# Nanobody variants against the DH domain of human Rho guanine nucleotide exchange factor 15

Target sequence: RMQESLFEVVTSEASYLRSLRLLTDTFVLSQALRDTLTPRDHHTLFSNVQRVQGVSERFLATLLSRVRSSPHISDLCDVVHAHAVGPFSVYVDYVRNQQYQEETYSRLMDTNVRFSAELRRLQSLPKCERLPLPSFLLLPFQRITRLRMLLQNILRQTEEGSSRQENAQKALGAVSKIIERCSAE

Starting nanobody, numbered sequentially along the chain: QVQLVESGGGMVQPGGSLRLSCAASGFTFSKNSMSWVRRAPGKGPEWVSYILRDGDFSLYADSVKGRFTISRDNAKNTLYLQMNSLKPEDTALYYCARGLELAPSKLYWGQGTQVTVSS

Computed backbone of the complex, before any changes:
């Protein structure tokens, strides 16, 4: 149903942000982990993920404001479109740098015993649910591809010629362009 | 020079299964994470699955979760994708990639292997 599909945009963003906060609070902001790394390696490993988190926070706040103003959600695709044409550019930067995150992670696990030991300790905390750091680093890319899939589902449920259809088409187009830019050279 | 050679594609009916292989050379396979990426006709690349270098953890796109299984054999420098319960939407050219490489680079992508799911 349309209402369930619209709500899924909100609930999945909330879940995603919760996981991003876990990543930043447990790993990015850990002084013990930072003490095992050069400033350059720390920056390369985590990239602009804190900026991605900030964008997600503002996006979710806007979605929640729309939901709280009415018990029936009329549309959210205009909000998605507005963010996709501007603030979501942080996802392009993040994903384009993901190969460097992977290379840095692999090198550190091979050559930096202090890093690998501290990382394993942090990953063993119950809040991490036995998930390794790379699984958290993949979150922004997984989110933008899932958002495209959610928008495709919403578009399929819109009436031909409606303003909802137009907003869904614009949002889907803008998010699709972000994904294309992630793979562009 | 990094080389990745995909194989195992073909035509199957909906509900069928295929197993893809990726033979890797030109880098230390066992020290690198790997991905499967697919490109459907007229669409950009779609990440499918990712596996850590030792095989202890795997991730899947929502569209394939529960149906596809990524695995690796580090002794054979080979990456695999077991695809079950195939759907017409899975029709695509499938590539393996080192790490989370989403941008097709001539240096890191082979020819791919075609998977076609149709009645």

All structures here, and all verdicts on whether a mutation helps or harms binding, are computed rather than measured.

## 1. Ser33Arg + Leu59Tyr

In the starting binder, Ser33 of CDR1 hydrogen-bonds to target Glu102, and Leu59 of CDR2 rests against target Leu138 and Gln142. What's the likely effect of Ser33Arg + Leu59Tyr?

Likely a loss in binding, so the start remains the working design. No reliable binding pose emerges, leaving the new contacts unknown. Either larger side chain could crowd the interface.

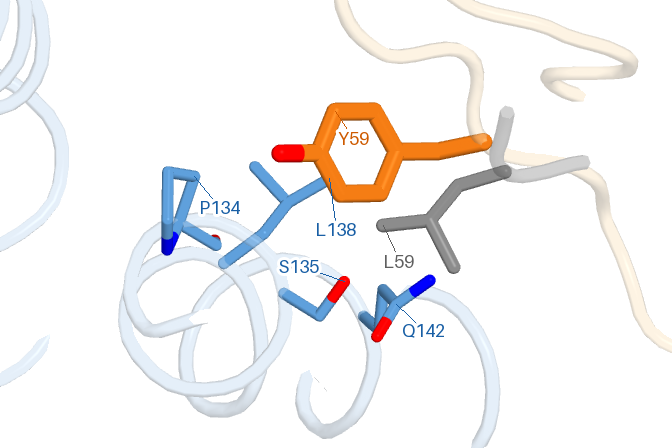
Leu59Tyr near target Leu138 and Gln142, with the old side chain gray, the new one orange and target residues blue. Throughout, dashed lines are the polar contacts of just the one model drawn; some don't hold up in repeat predictions, and the text doesn't count them.

## 2. Leu100Tyr + Glu101Tyr

In the binder's CDR3, Leu100 lies against target Gln98 and Leu138, while Glu101 only grazes target Gln99. In what direction, if any, would Leu100Tyr + Glu101Tyr move binding?

Downward, by prediction, and the pair is dropped. This design cannot be placed on the target with confidence. Two adjacent aromatic rings may be too bulky here, though no contacts are available to confirm that.

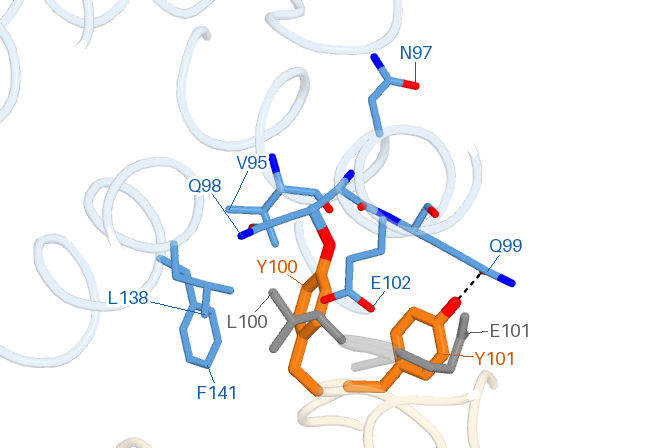
Leu100Tyr + Glu101Tyr with target Gln98, Gln99, Leu138 and Phe141.

## 3. Leu102Met

Binder Leu102, in CDR3, sits against target Phe141. Is binding preserved, improved, or reduced following Leu102Met?

It is predicted to be roughly preserved, and the working design keeps leucine. Methionine holds the Phe141 contact and reaches target Ser183, while binder Tyr50 loses its hydrogen bond to target Glu102. One hydrophobic side chain apparently stands in for the other.

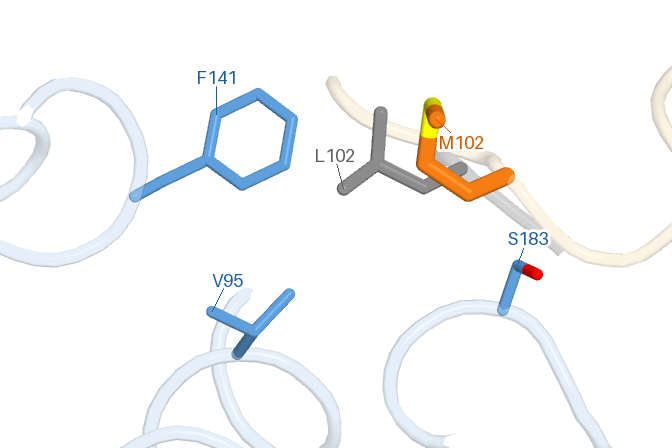
Leu102Met with target Val95, Phe141 and Ser183.

## 4. Ser33Asn + Leu100Asn

Binder Ser33 bonds to target Glu102, and binder Leu100 touches target Gln98 and Leu138. Is the Ser33Asn + Leu100Asn variant likely to gain or lose affinity?

Likely neither; affinity probably holds, and the working design is unchanged. Asn33 retains the hydrogen bond, while Asn100 keeps both of leucine's partners and adds a backbone hydrogen bond to Gln98. Asparagine is close to leucine in shape, which may explain the tolerance.

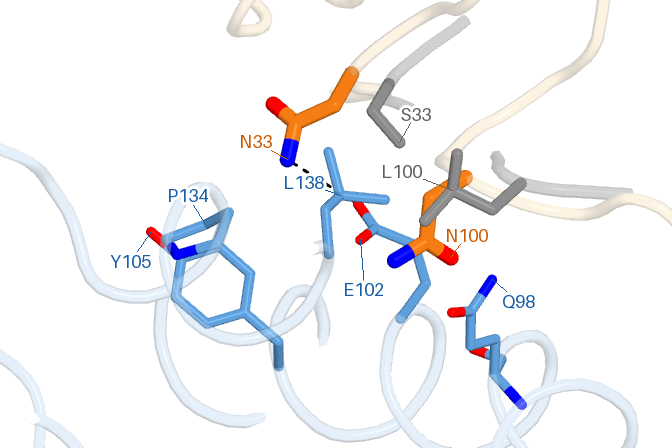
Ser33Asn + Leu100Asn with target Gln98, Glu102 and Leu138.

## 5. Glu101Lys + Leu102Ile

Binder Glu101 scarcely reaches target Gln99, and its neighbor Leu102 leans on target Phe141. What's the likely effect of Glu101Lys + Leu102Ile?

Likely a large gain in binding, and this becomes the working design. The binder repositions, with Ile102 contacting target Val95, Phe141 and Thr145. Binder Ala103 now meets target Ile179 and makes a backbone hydrogen bond to target Ser183, while Lys101 has no consistent partner. Isoleucine's branching may suit this largely nonpolar patch, but the charge reversal could also contribute.

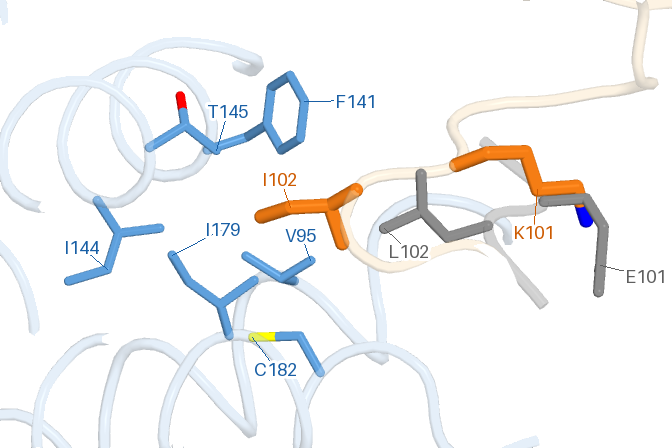
Glu101Lys + Leu102Ile with target Val95, Phe141 and Thr145, the old binder overlaid on the new pose.

## 6. Ser33Gly + Leu107Gly

Binder Ser33 now bonds to target Glu102 through both backbone and side chain, whereas Leu107 in CDR3 makes no lasting target contact. Which way, if at all, would Ser33Gly + Leu107Gly move binding?

Upward, by prediction, and both mutations join the working design. Gly33 keeps the backbone bond, and Gly107 still lacks a stable partner. In the shifted pose, binder Tyr50 presses against target Glu102 and binder Leu52 reaches target Pro132. Either glycine might give the loops room to settle.

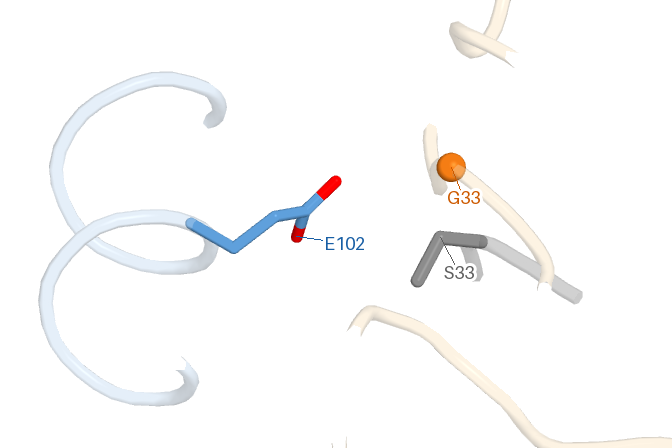
Ser33Gly beside target Glu102.

## 7. Asn32Lys + Phe57Tyr

Binder Asn32 in CDR1 just brushes target Glu102, and Phe57 in CDR2 covers target Leu131, Pro132 and Ser135. Is binding preserved, improved, or reduced following Asn32Lys + Phe57Tyr?

Predicted binding is reduced, so neither is kept. Lys32 forms a salt bridge with target Glu103. Tyr57 hydrogen-bonds to target Gln142 and trades Pro132 for target Leu138. The binder also moves, and its Leu52 leaves Pro132, so the new polar contacts may not repay the disturbed packing.

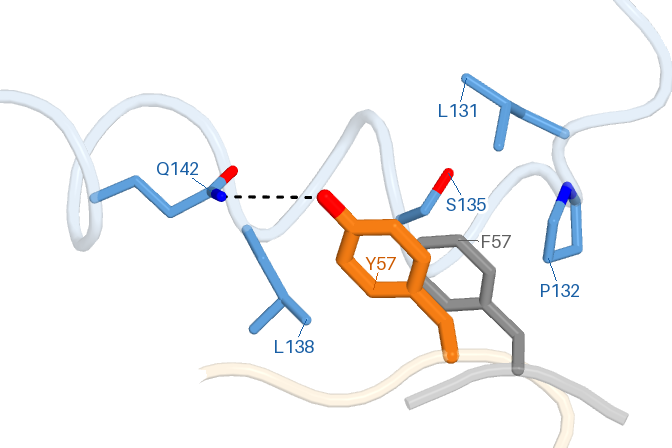
Phe57Tyr with target Leu131, Pro132, Ser135, Leu138 and Gln142.

## 8. Ile102Ser

Binder Ile102 nestles among target Val95, Phe141, Cys182 and Ser183. Is the Ile102Ser variant likely to gain or lose affinity?

It is likely to lose a great deal, and isoleucine stays. Serine still touches Phe141 and hydrogen-bonds to Ser183, but gives up Val95 and Cys182. This single mutation suggests that the patch needs hydrophobic bulk, which a small polar side chain cannot supply.

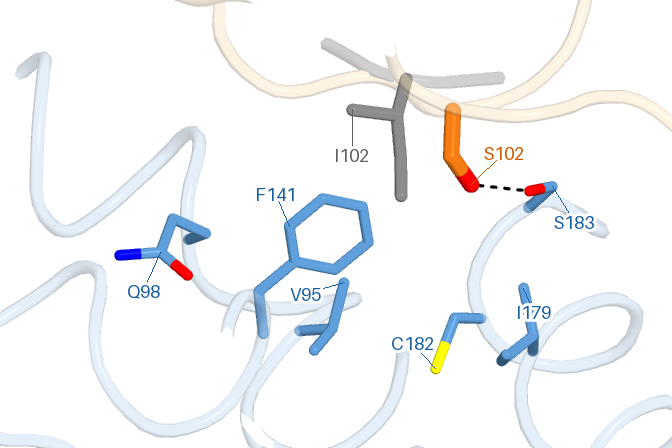
Ile102Ser with target Val95, Phe141, Cys182 and Ser183.

## 9. Tyr50Lys + Tyr108His

Binder Tyr50 in CDR2 hydrogen-bonds to target Glu102 and lies against it and Leu138. Tyr108 in CDR3 touches target Gln99 and bonds to target Glu103. What's the likely effect of Tyr50Lys + Tyr108His?

Likely a large loss in binding, and the pair is discarded. In an altered pose, Lys50 forms a salt bridge with Glu102 but loses the packing, and His108 only skims target Ser183 and Glu185. Binder Lys43 also approaches the like-charged target Arg156. The tyrosine rings probably offer a fit that the replacements lack, though their roles cannot be separated here.

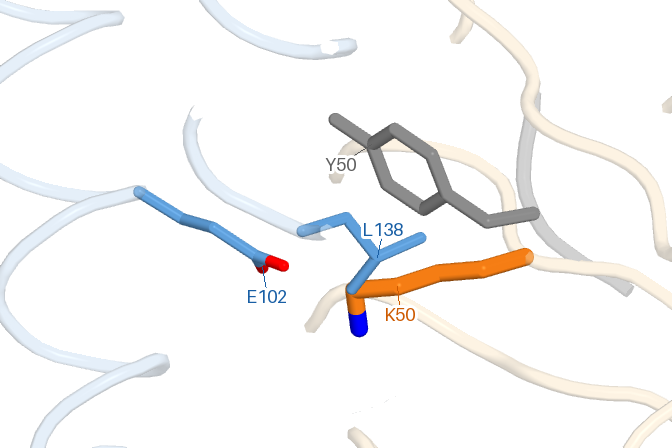
Tyr50Lys with target Glu102 and Leu138.

## 10. Ala103Ser

Binder Ala103, in CDR3, rests on target Ser183. In what direction, if any, would Ala103Ser move binding?

Sharply downward, by prediction, so alanine remains. Ser103 makes a backbone hydrogen bond to Ser183 in place of the packing, and binder Tyr50 and Leu52 each lose some contact. A hydroxyl may be costly to bury here, but the contacts do not explain so large a drop.

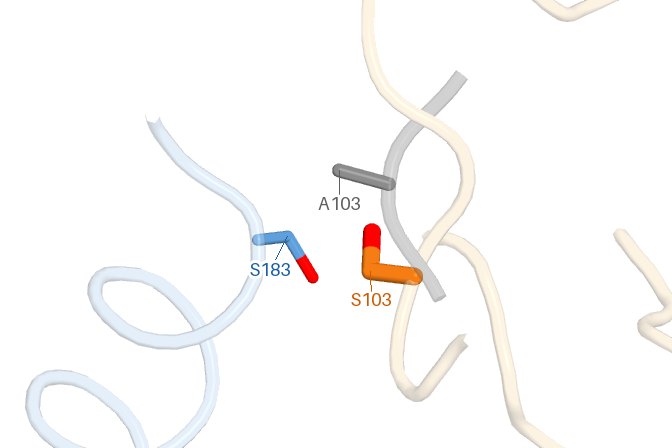
Ala103Ser beside target Ser183, the old binder overlaid on the new pose.

## 11. Ile102Leu

Binder Ile102 contacts target Val95, Phe141, Cys182 and Ser183. Is binding preserved, improved, or reduced following Ile102Leu?

Modelled binding is reduced, and the working design stands. Leucine exchanges Val95 for target Ile179, and as the binder shifts, its Gly33 loses the backbone bond to target Glu102. Since the two side chains are isomers, shape probably matters alongside hydrophobicity. This also suggests that isoleucine contributes to the gain in design 5.

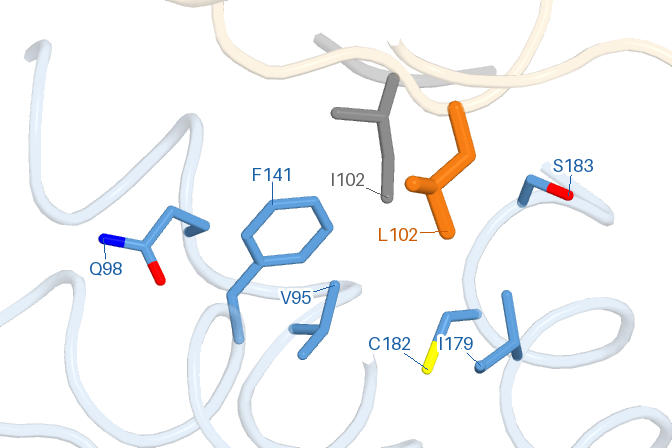
Ile102Leu with target Val95, Phe141, Ile179 and Cys182.

## 12. Leu52Phe + Ile102Leu

Binder Leu52 in CDR2 touches target Pro132 and Pro134, while binder Ile102 occupies the patch around target Phe141. Is the Leu52Phe + Ile102Leu variant likely to gain or lose affinity?

Likely neither, and the pair is not adopted. The pose changes, with Phe52 spreading across target Glu102, Tyr105, Pro134 and Leu138. Binder Leu102 meets target Phe141, Thr145 and Ile179 and makes a backbone bond to Ser183. Because Ile102Leu alone fares worse, the broader ring at position 52 appears to compensate.

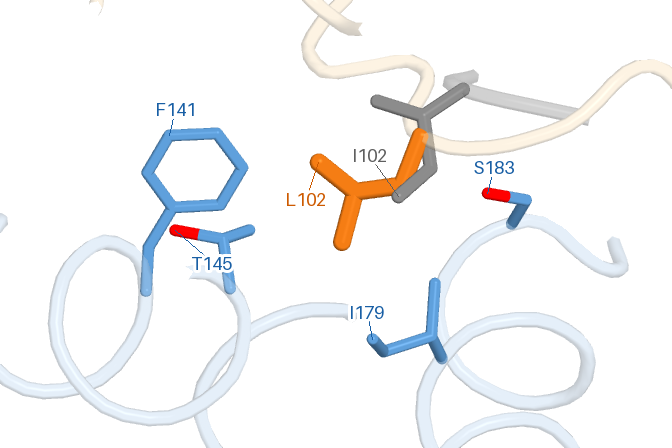
Ile102Leu with target Phe141, Thr145, Ile179 and Ser183, the old binder overlaid on the new pose.

## 13. Asn32Arg + Phe57Gln

Binder Asn32 has only glancing contact with target Glu102, and binder Phe57 lies over target Leu131, Pro132 and Ser135. What's the likely effect of Asn32Arg + Phe57Gln?

Likely a large loss in binding, so both are left behind. Arg32 forms a salt bridge with Glu102, while Gln57 keeps Pro132 and hydrogen-bonds to Ser135 but leaves Leu131. A salt bridge between binder Asp62 and target Arg146 also disappears. As in design 7, a new charge pair may not offset what is disrupted.

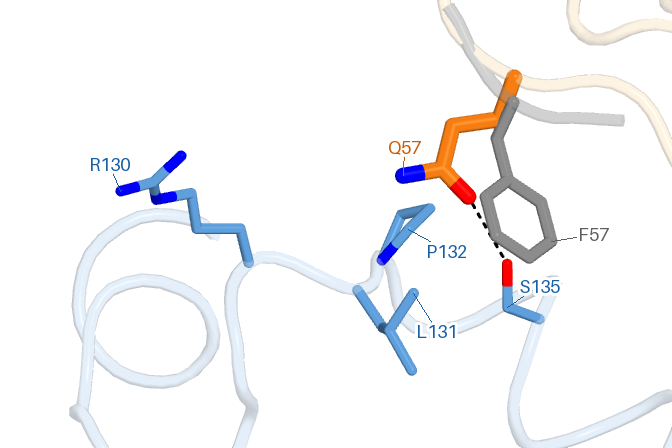
Phe57Gln with target Arg130, Leu131, Pro132 and Ser135.

## 14. Gly33Ser + Lys101Phe

Binder Gly33 makes a backbone bond to target Glu102, and binder Lys101 now lies along target Gln99, also with a backbone bond. In what direction, if any, would Gly33Ser + Lys101Phe move binding?

The expected direction is downward, and the working design holds. Ser33 adds a side-chain bond to Glu102, but binder Tyr50 loses its grip on that residue. Phe101 contacts target Val95, Phe141, Cys182 and Ser183, the patch used by binder Ile102. Either newcomer may be competing with an existing contact.

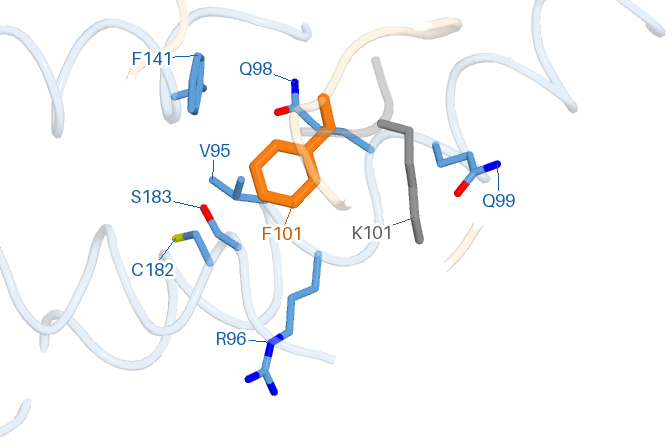
Lys101Phe with target Val95, Gln99, Phe141 and Cys182.

## 15. Gly33His + Leu100Glu

Binder Gly33 bonds to target Glu102. Binder Leu100 sits against target Gln98, Glu102 and Leu138, with a backbone bond to Gln99. Is binding preserved, improved, or reduced following Gly33His + Leu100Glu?

Predicted binding is greatly reduced, and neither is carried forward. With no dependable pose, any explanation is tentative. Histidine may be too large for position 33, and glutamate could place a negative charge beside the target's Glu102.

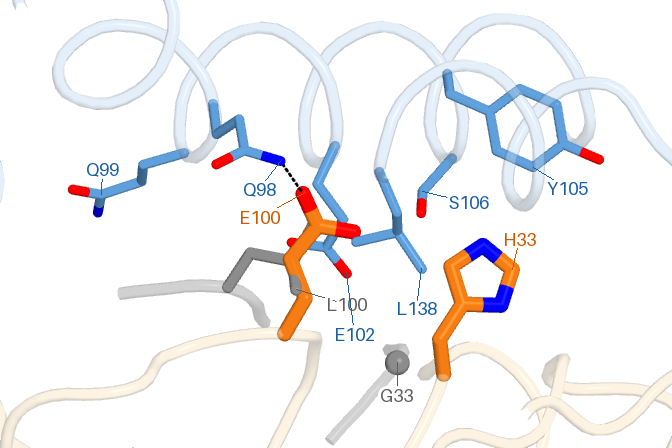
Gly33His + Leu100Glu with target Gln98, Gln99, Glu102 and Leu138.

## 16. Asp54Arg

Binder Asp54, in CDR2, has no regular partner on the target. Is the Asp54Arg variant likely to gain or lose affinity?

It is likely to gain affinity, and it becomes the working design. Arg54 forms a salt bridge with target Asp110. The binder resettles, linking its Pro45 backbone to target Arg148 and its Tyr50 to target Gln98, while its Gly33 releases target Glu102. A long, positive side chain plausibly suits this acidic spot better than a short, negative one.

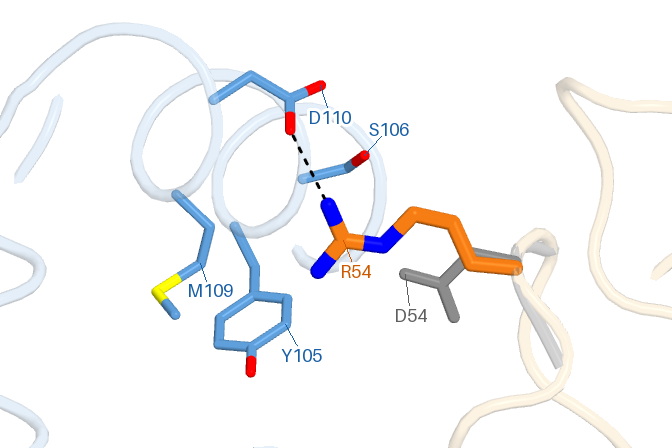
Asp54Arg with target Ser106, Met109 and Asp110, the old binder overlaid on the new pose.

## 17. Tyr108Arg

Binder Tyr108 now rests against target Glu185 and hydrogen-bonds to it. What's the likely effect of Tyr108Arg?

Likely a loss in binding, so tyrosine is retained. Although arginine could in principle pair with glutamate, Arg108 finds no stable contact, and binder Pro45 loses its bond to target Arg148. The rigid ring probably holds a position that the flexible chain does not.

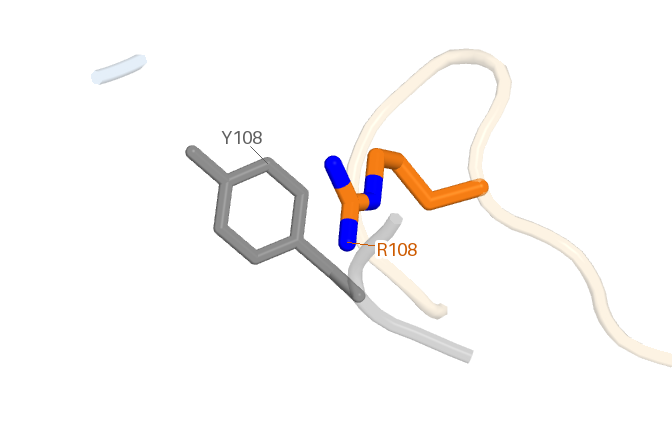
Tyr108Arg, the old binder overlaid on the new pose, with no target residue near enough to draw.

## 18. Leu52Tyr + Ile102Met

Binder Leu52 touches target Glu102 and Pro134. Binder Ile102 meets target Phe141 and Ile179, with a backbone bond to Ser183. In what direction, if any, would Leu52Tyr + Ile102Met move binding?

Predicted binding stays about where it is, and the working design is unchanged. Both residues keep those contacts, with Tyr52 adding target Tyr105 and Met102 adding target Thr145. Binder Ala103, however, loses its contact with target Glu180 and its bond to Ser183, so gains and losses may cancel.

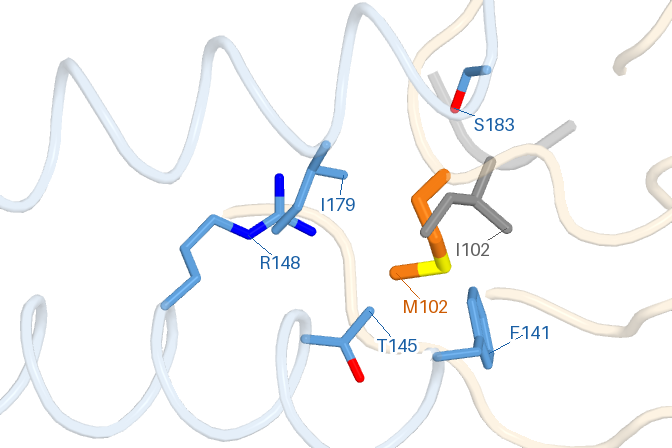
Ile102Met with target Phe141, Thr145, Ile179 and Ser183.

## What the target wants from a binder

Design 16 is the best overall, with a confidently modelled interface and far better predicted binding than the start. It carries Ser33Gly + Asp54Arg + Glu101Lys + Leu102Ile + Leu107Gly.

Its sequence: QVQLVESGGGMVQPGGSLRLSCAASGFTFSKNGMSWVRRAPGKGPEWVSYILRRGDFSLYADSVKGRFTISRDNAKNTLYLQMNSLKPEDTALYYCARGLKIAPSKGYWGQGTQVTVSS

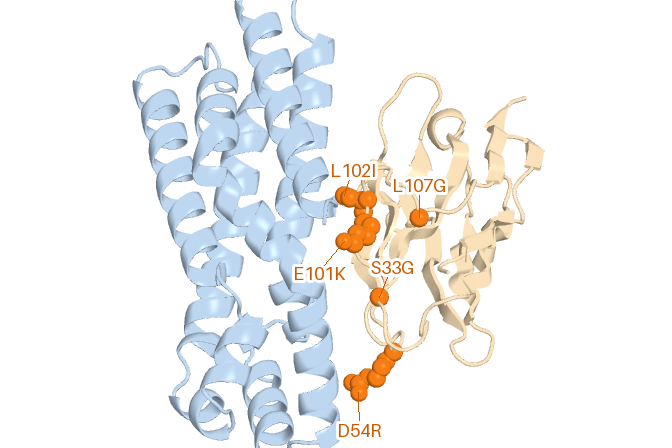
The whole final complex, with the target pale blue, the binder pale orange and side chains that differ from the start as orange spheres.

In CDR3, the predictions favor a hydrophobic residue at position 102 against target Phe141 and Ile179. Isoleucine is preferred, though leucine or methionine keeps pace when paired with an aromatic residue at 52. They also favor alanine over serine at 103, beside target Glu180 and Ser183, and tyrosine at 108, against target Glu185. Binder Leu100 covers target Val95, Gln98 and Phe141, although asparagine is tolerated in one paired design.

In CDR2, they favor arginine at 54 to pair with target Asp110. Binder Tyr50 and Arg53 engage target Glu102, while binder Phe57 and Leu59 cover the surface around target Leu138. The binder's Gly33, Lys101 and Gly107 belong to the favored set, but none is tested alone.

The predictions argue most directly against serine at binder positions 102 or 103 and arginine at 108. Paired mutations also cast doubt on bulky residues at 33, aromatics at 101, tyrosine or glutamate at 100, lysine at 50, and a positive residue at 32 combined with a more polar one at 57. Overall, they favor adding a salt bridge from an otherwise idle position while keeping the hydrophobic and aromatic side chains that carry the interface.